A minibinder against a Gemmatimonadota ferritin

The binder covers a helical surface near the C-terminal end of its target, a ferritin from Gemmatimonadota, where exposed phenylalanines lie beside arginines. All the structures and binding effects described here come from computer prediction, and none has been measured in the laboratory.

Target sequence: MAMQISTKVAALLNEQVGNELAASNQYLAIAAHFDGEGLPALAKHFFRQSAEERAHALRFVRYILDAGAPLRIAAIPVPVATFRDTAAAVKLALDSEIRVTKQINQIVDVAVKEGDHLTKNAMEWFVNEQREEVSSMDTLLRMVKRAGEPGMFFVENFLLQGGLTAAEGEAGAEADA

Starting binder, 69 residues: SRLREFLSGFFPPDDAEEMIRLMRAVQRSGGSDRDFNAAIDFLNTVDTLDDEDIQFFRDYLTVFQRQNS

Structure prediction before any mutation:
Amino acid sequence: MAMQISTKVAALLNEQVGNELAASNQYLAIAAHFDGEGLPALAKHFFRQSAEERAHALRFVRYILDAGAPLRIAAIPVPVATFRDTAAAVKLALDSEIRVTKQINQIVDVAVKEGDHLTKNAMEWFVNEQREEVSSMDTLLRMVKRAGEPGMFFVENFLLQGGLTAAEGEAGAEADA
Amino acid sequence: SRLREFLSGFFPPDDAEEMIRLMRAVQRSGGSDRDFNAAIDFLNTVDTLDDEDIQFFRDYLTVFQRQNS
Repeated sequence: MAMQISTKVAALLNEQVGNELAASNQYLAIAAHFDGEGLPALAKHFFRQSAEERAHALRFVRYILDAGAPLRIAAIPVPVATFRDTAAAVKLALDSEIRVTKQINQIVDVAVKEGDHLTKNAMEWFVNEQREEVSSMDTLLRMVKRAGEPGMFFVENFLLQGGLTAAEGEAGAEADA
Repeated sequence: SRLREFLSGFFPPDDAEEMIRLMRAVQRSGGSDRDFNAAIDFLNTVDTLDDEDIQFFRDYLTVFQRQNS
């Protein structure tokens, strides 16, 4: 199949695959940190977030291949493995979500400038997803900061009760997509 | 209990006990409007809380309203 997107768009999408995989690896490292600290609900939350970022990477891969462009995965940096405290780990995650949002918006800007309606349409899912991910992580950071390290059991219970997750079931699964 | 000790950082003792009672009511009712609003109204009466404290407890209590959706 002939390539249906510009080389510029293909390059940005390929960079984004790497960015999403880097976020996945970073969330895995954060999950491992919380596991070692005896914070199982926070660990589970970040294991889930890691899997979701990998799914985002695969969604970009599928679009690249469907558009007839080659997949070229860039170098993926080593994630941060140690954190001063819970707030530092969650702050890093929030900053990562904000950075990913900016990267996705840059792809949209290029697609609009080129009149690439298929790429613009494909990116809308990611734009909406990022709004939810930034909001969710911002809430977690605020809760962690207010609870403090002695109050992490309260944050753990908040997560165990379904905080920051969409409702389970058919509607909840679609809301997370 | 750990909960009372944690709440003592936000509430005087009598208010901490009232908050525990209200939180349990919200949880048992699955976040009914009646119980949720009673807890929020109480939070707004507590002089030791700033707006960020009230939002912290609101975020927590809101979880119980969404557990069935």

At the start, the binder's first and fourth helices meet target Phe153, Phe154 and Phe158, while its acidic residues pair with target Arg142 and Arg146. Each round makes substitutions in the incumbent, the best design so far, and is judged against it.

Round 1. Arg2Tyr, Glu52Lys and Gln55Arg replace residues that respectively lie against target Phe153, form a salt bridge with target Arg146 and graze target Arg142. The set is predicted to be very harmful. No reliable binding arrangement emerges. Adding positive charge opposite two arginines plausibly causes repulsion, though Tyr2 may also contribute.

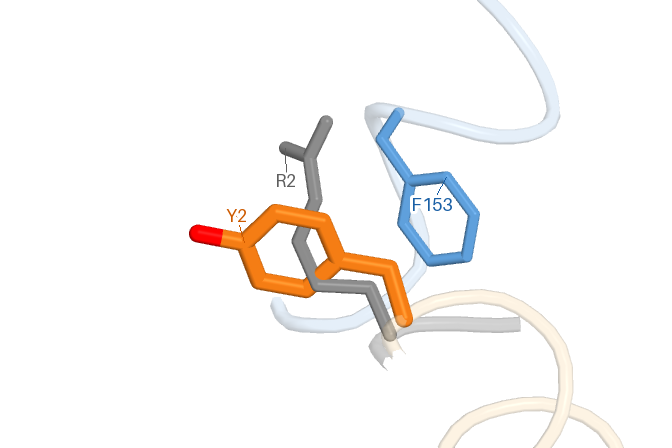
Arg2Tyr near target Phe153, overlaid on the incumbent's pose, with the old side chain gray, the new one orange and target residues blue. Here and below, any dashes link polar atoms that lie close in one sampled model; the discussion ignores those that don't recur across predictions.

Round 2. Val63Ser and Gln67Ser alter the fourth helix, where Val63 rests on target Phe158 and Gln161, and Gln67 brushes that same glutamine. Computed binding goes down. Ser63 keeps the valine's partners and Ser67 touches target Gln161, but binder Tyr60 loses its hydrogen bond to target Asn157. Serine offers less nonpolar surface and supports helices poorly, which may loosen this segment.

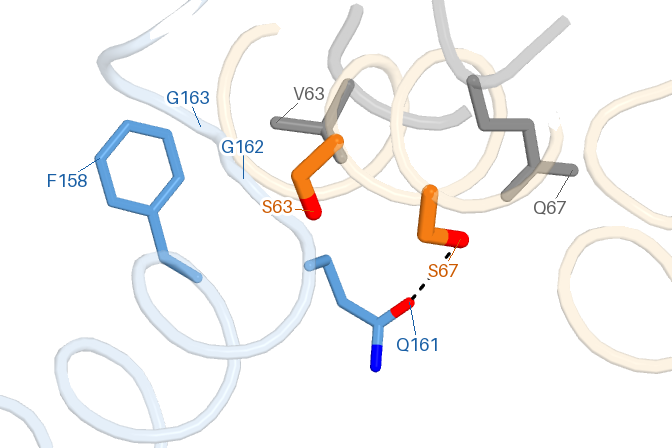
Val63Ser and Gln67Ser beside target Phe158, Gln161, Gly162 and Gly163.

Round 3. Leu3Asn and Met23Leu change residues in the first and second helices that both contact target Phe154. The variant is expected to be a much weaker binder. It cannot be placed with confidence. Altering two neighbors of the same ring may undo the local fit, but their effects cannot be separated.

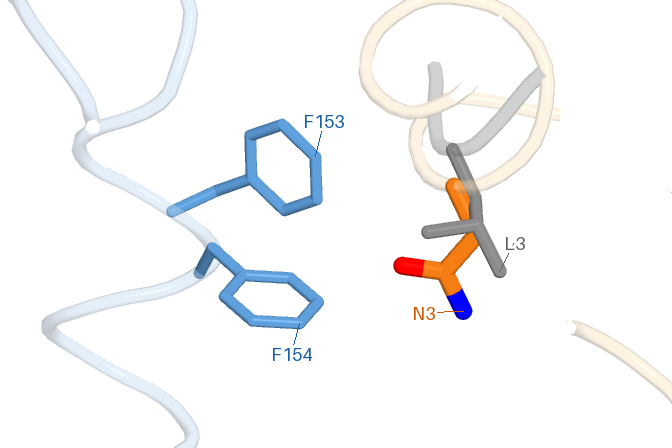
Leu3Asn with target Phe153 and Phe154.

Round 4. Phe6Leu, Glu52Trp and Phe56Gln are made together. Phe6 lies against target Ala147, Gly151, Phe153 and Phe154; Glu52 pairs with target Arg146; and Phe56 covers target Met143, Arg146, Ala147 and Phe154. The combination is predicted to be severely damaging. Its pose is uncertain, and giving up two well-surrounded rings and a salt bridge is a likely cause.

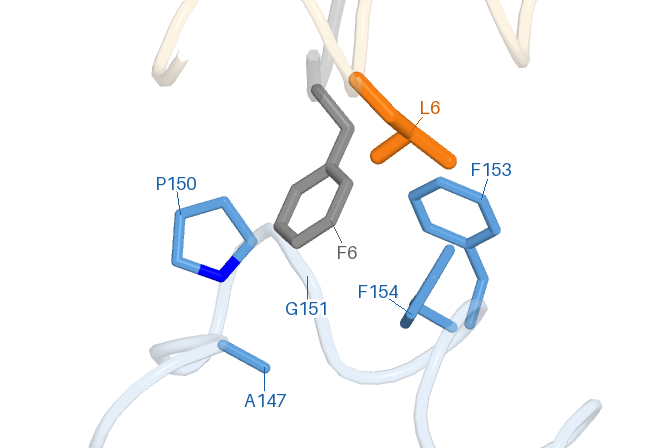
Phe6Leu overlaid on the incumbent's pose, among target Ala147, Pro150, Gly151, Phe153 and Phe154.

Round 5. The substitutions are Asn44Arg, Tyr60Phe and Gln67Met. Asn44, in the third helix, has no lasting target contact, and Gln67 only skims target Gln161. Tyr60 touches target Phe154 and Phe158 and hydrogen-bonds to target Asn157. Computed binding drops sharply. No dependable pose results. Phenylalanine keeps tyrosine's bulk without its hydroxyl, perhaps a poor trade here, although either companion substitution could be responsible.

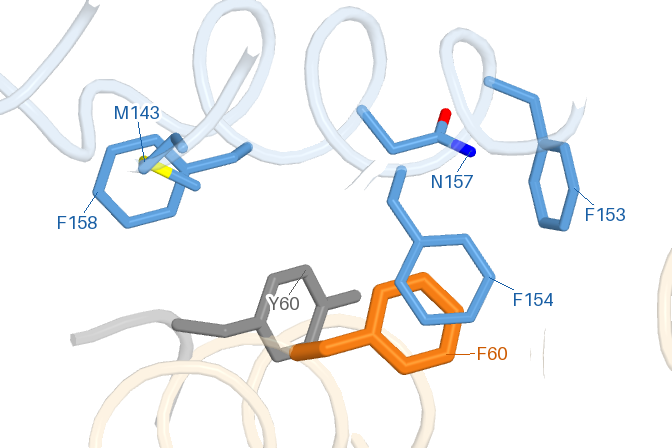
Tyr60Phe with target Met143, Phe153, Phe154, Asn157 and Phe158.

Round 6. Leu3Asn, at a contact with target Phe154, is now paired with Asn44Arg, which has no steady partner to lose. This pair is predicted to be strongly harmful. The model finds no convincing complex. The polar asparagine may be a poor substitute for leucine's nonpolar contact in this setting, but an effect of Arg44 cannot be excluded.

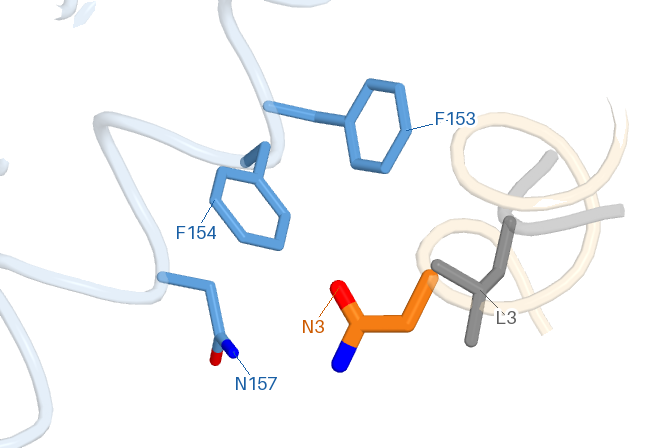
Leu3Asn near target Phe153, Phe154 and Asn157.

Round 7. Leu3Met and Phe6His modify adjacent turns of the first helix. Both old residues touch target Phe154, and Phe6 also reaches target Ala147, Gly151 and Phe153. A far weaker binder is expected. Its placement is unresolved. Histidine is smaller and more polar than phenylalanine and may suit this nonpolar patch badly, though it is not tested apart from Met3.

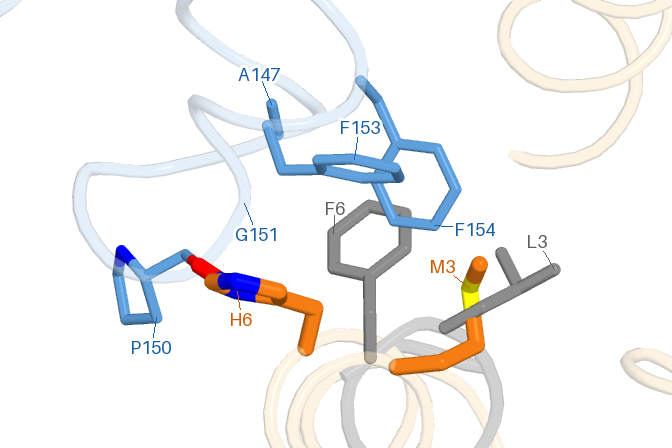
Phe6His and Leu3Met facing target Ala147, Pro150, Gly151, Phe153 and Phe154.

Round 8. Met23Phe and Phe64Ile replace residues that contact target Phe154 and Gln161, respectively. Computed binding goes down steeply. Phe23 retains its partner, whereas Ile64 hardly reaches the glutamine. Binder Val63 and Gln67 gain contacts with target Gly163 and Gln161, respectively, but binder Leu3 leaves target Phe154. A rigid ring at position 23 may crowd that leucine out, and the smaller Ile64 may leave a gap.

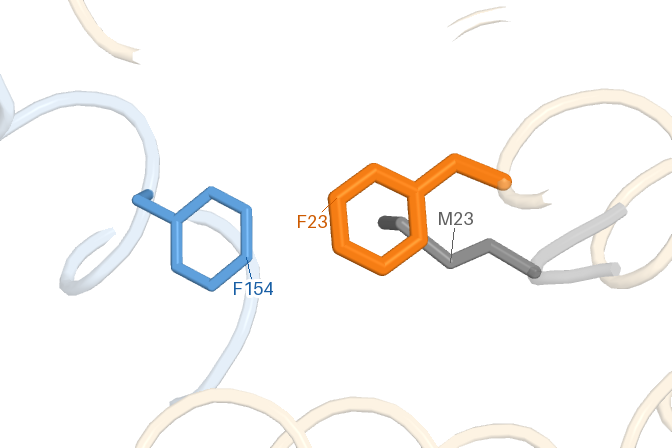
Met23Phe next to target Phe154.

Round 9. Asp53Met and Phe64Leu act on the fourth helix, where Asp53 forms a salt bridge with target Arg146 and Phe64 leans on target Gln161. The pair is predicted to be highly damaging. There is no trustworthy pose to inspect. Methionine cannot replace the charge pairing, and, as in round 8, losing the ring at position 64 may also matter.

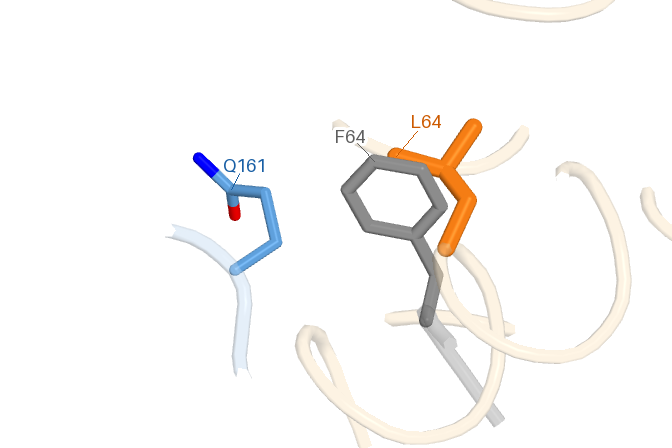
Phe64Leu near target Gln161, overlaid on the incumbent's pose.

Round 10. Leu3Tyr and Met23Arg return to two residues flanking target Phe154. Computed binding falls a long way. The binder's position becomes uncertain. A bulky ring and a charged side chain could be hard to accommodate together around that phenylalanine.

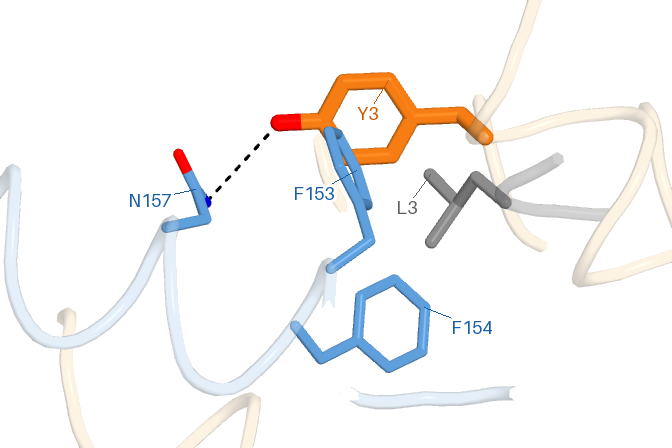
Leu3Tyr with target Phe153, Phe154 and Asn157.

Round 11. Val63Ile enlarges a residue touching target Phe158 and Gln161, while Ser69Leu changes the binder's last residue, which has no stable target contact. The result is expected to be a much weaker binder. Ile63 keeps the old partners and adds target Gly163, and Leu69 remains unengaged. The contacts do not explain the loss.

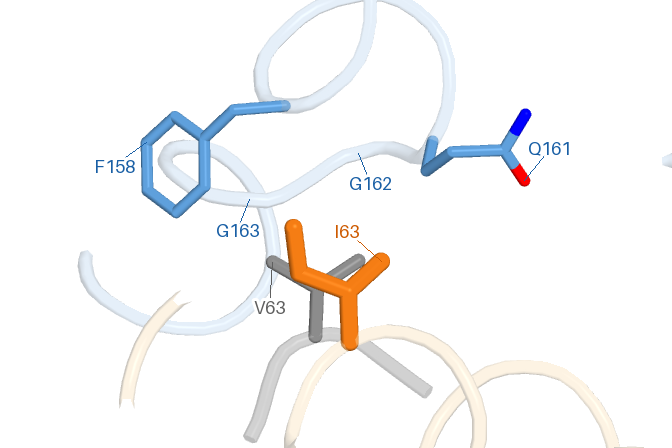
Val63Ile beside target Phe158, Gln161, Gly162 and Gly163.

Round 12. Leu3Asn is combined with Tyr60Leu. Both old residues touch target Phe154, and Tyr60 also meets target Phe158 and hydrogen-bonds to target Asn157. The pair is predicted to be advantageous and is carried forward in the new incumbent. The pose shifts. Asn3 keeps contact with target Phe154 and takes over the bond to Asn157, while Leu60 nestles among target Met143, Phe154, Val155 and Phe158. Binder Leu7, Met23 and Arg24 gain contacts with target Phe154, Phe158 and Leu164, respectively. Binder Asp50 loses its salt bridge to target Arg146, and binder Phe6 and Phe56 leave target Ala147 and Phe154, respectively. Given rounds 3 and 6, the substitutions may cooperate, with leucine fitting a nonpolar hollow and asparagine replacing the lost polar link. Neither is tested alone.

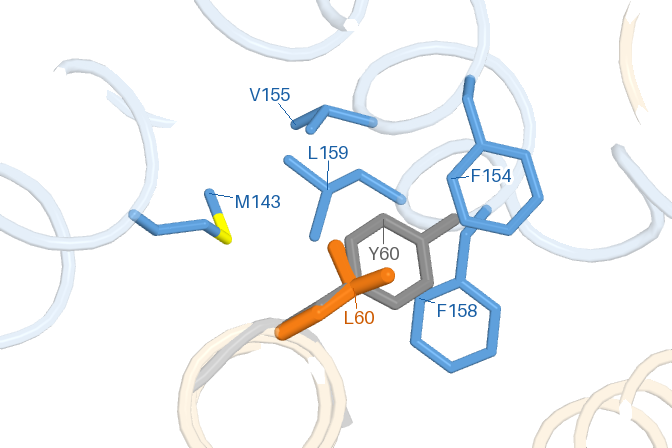
Tyr60Leu among target Met143, Phe154, Val155, Phe158 and Leu159, with the old binder overlaid on the new pose.

Round 13. Next come Ser1Gly, Phe56Trp and Arg66His. In the shifted pose, Ser1 touches target Gly172 and Asp176, and Phe56 sits against target Met143, Arg146, Ala147 and Val155. Arg66 hydrogen-bonds to target Ser135, including its backbone, and touches target Ser136. The set is predicted to be very harmful. No credible complex forms in the model. Tryptophan may overfill its site, and histidine may be too short to reach the serines.

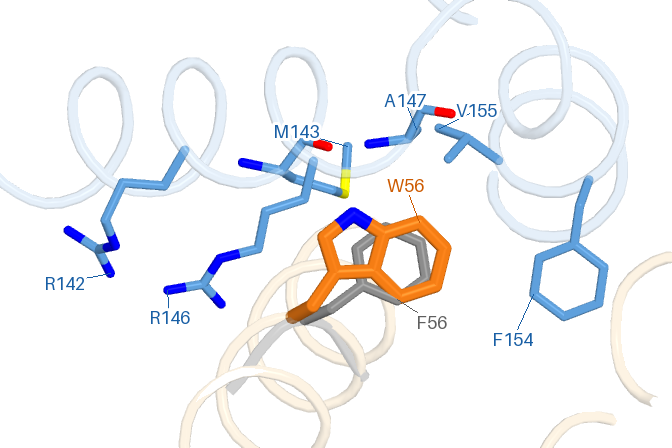
Phe56Trp overlaid on the incumbent's pose, with target Arg142, Met143, Arg146, Ala147, Phe154 and Val155.

Round 14. The substitutions are Gln27Leu and Glu52Asp. Gln27, in the second helix, hydrogen-bonds to the backbone of target Phe158, Leu160 and Leu164 and lies against Phe158 and Leu164. Glu52 has a backbone hydrogen bond with target Arg146. Computed binding goes up, and both enter the incumbent. Leu27 gives up the hydrogen bonds but touches target Phe158, Gln161 and Leu164, and Asp52 forms a salt bridge with target Arg146. Binder Asn3 gains a bond to the backbone of target Gly163, while binder Asp59 and Thr62 reach target Arg142 and Thr139, respectively. The shorter acid may position its charge better, although credit cannot be divided.

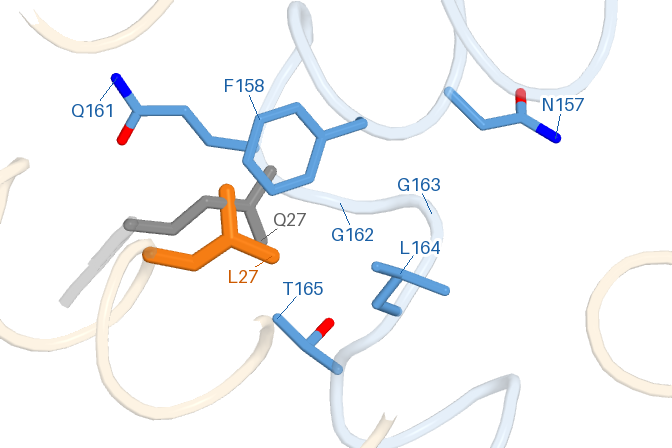
Gln27Leu beside the target stretch from Asn157 to Thr165, including Phe158, Gln161 and Leu164.

Round 15. Met23Leu and Thr45Ser accompany the reversion Leu27Gln. Met23 contacts target Phe154, Phe158 and Leu164; Leu27 contacts target Phe158, Gln161 and Leu164; and Thr45 has no persistent target partner. The set is predicted to be helpful, and this variant becomes the incumbent. Leu23 keeps the methionine's partners, and Ser45 stays unengaged. Gln27 hydrogen-bonds to the backbone of target Asn157, Phe158 and Leu160, forms a backbone bond with Gln161, and touches Phe158, Gly162 and Leu164. Binder Asn3 exchanges its bond to target Gly163 for one to Asn157. Binder Val26 gains target Phe158, while binder Phe6 and Phe57 lose target Pro150 and Phe154, respectively. Glutamine may help by satisfying exposed backbone groups, but none of the three is isolated. Met23Leu also appeared in round 3, so its value may depend on the pose.

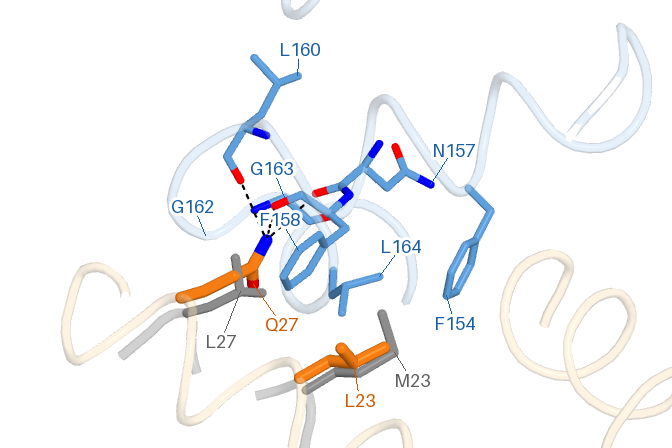
Leu27Gln and Met23Leu with target Phe154, Asn157, Phe158, Leu160, Gly162, Gly163 and Leu164.

Round 16. Arg4Tyr, Ile20Arg and Gln67Arg are tried together. Arg4 forms a salt bridge with target Glu168, which Ile20 just grazes. Gln67 hydrogen-bonds to target His45 and has a backbone bond with target Arg48. Computed binding declines greatly. The binder adopts a different pose, with Tyr4 against target Leu71 and neither new arginine holding a steady contact. Losing the salt bridge and bringing positive charge toward target Arg48 may both disfavor the previous arrangement.

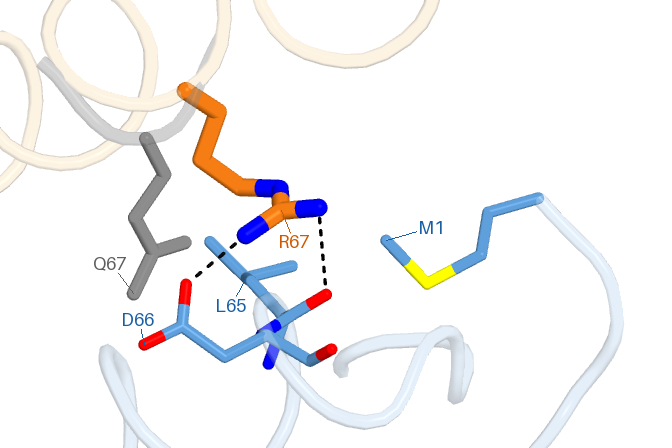
Gln67Arg with target Met1, Leu65 and Asp66, the old binder overlaid on the new pose.

The best design overall comes from round 15. It carries Leu3Asn, Met23Leu, Thr45Ser, Glu52Asp and Tyr60Leu, has a confidently modelled interface, and is expected to be a far stronger binder than the start.

Final binder: SRNREFLSGFFPPDDAEEMIRLLRAVQRSGGSDRDFNAAIDFLNSVDTLDDDDIQFFRDLLTVFQRQNS

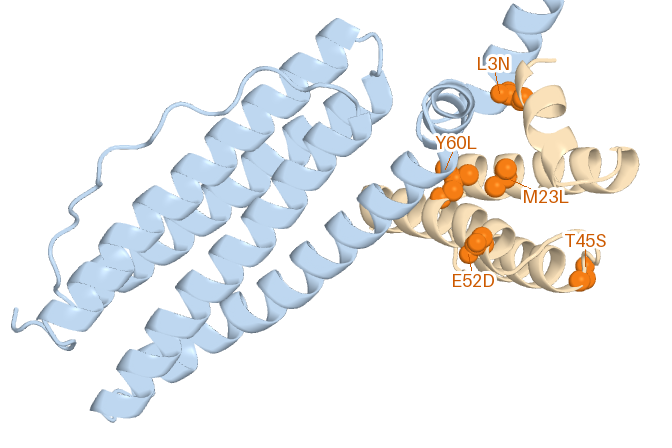
The final complex, with the target pale blue, the binder pale orange and side chains that differ from the start as orange spheres.

The predictions favor a nonpolar center over target Met143, Phe154, Val155, Phe158 and Leu159. The binder supplies it with phenylalanines at 6, 56 and 64, leucines at 7, 23 and 60, and valines at 26 and 63. Leu60 is favored in partnership with Asn3, which bonds to target Asn157.

Around that center, the predictions favor matched polar groups. Binder Gln27 engages the target backbone from Asn157 to Gln161, and binder Asp59 pairs with target Arg142 and Arg146. An acid at 52 is present in every improved design, though its salt bridge is not seen in the final model. Binder Arg4, Arg66 and Gln67 meet target Glu168, Ser135 and His45, respectively.

Since substitutions always come in groups, the cautions are tentative. The predictions argue against positive charge facing the target's arginines, against replacing the binder's central phenylalanines or Val63, and against bulky rings at binder positions 3 and 23.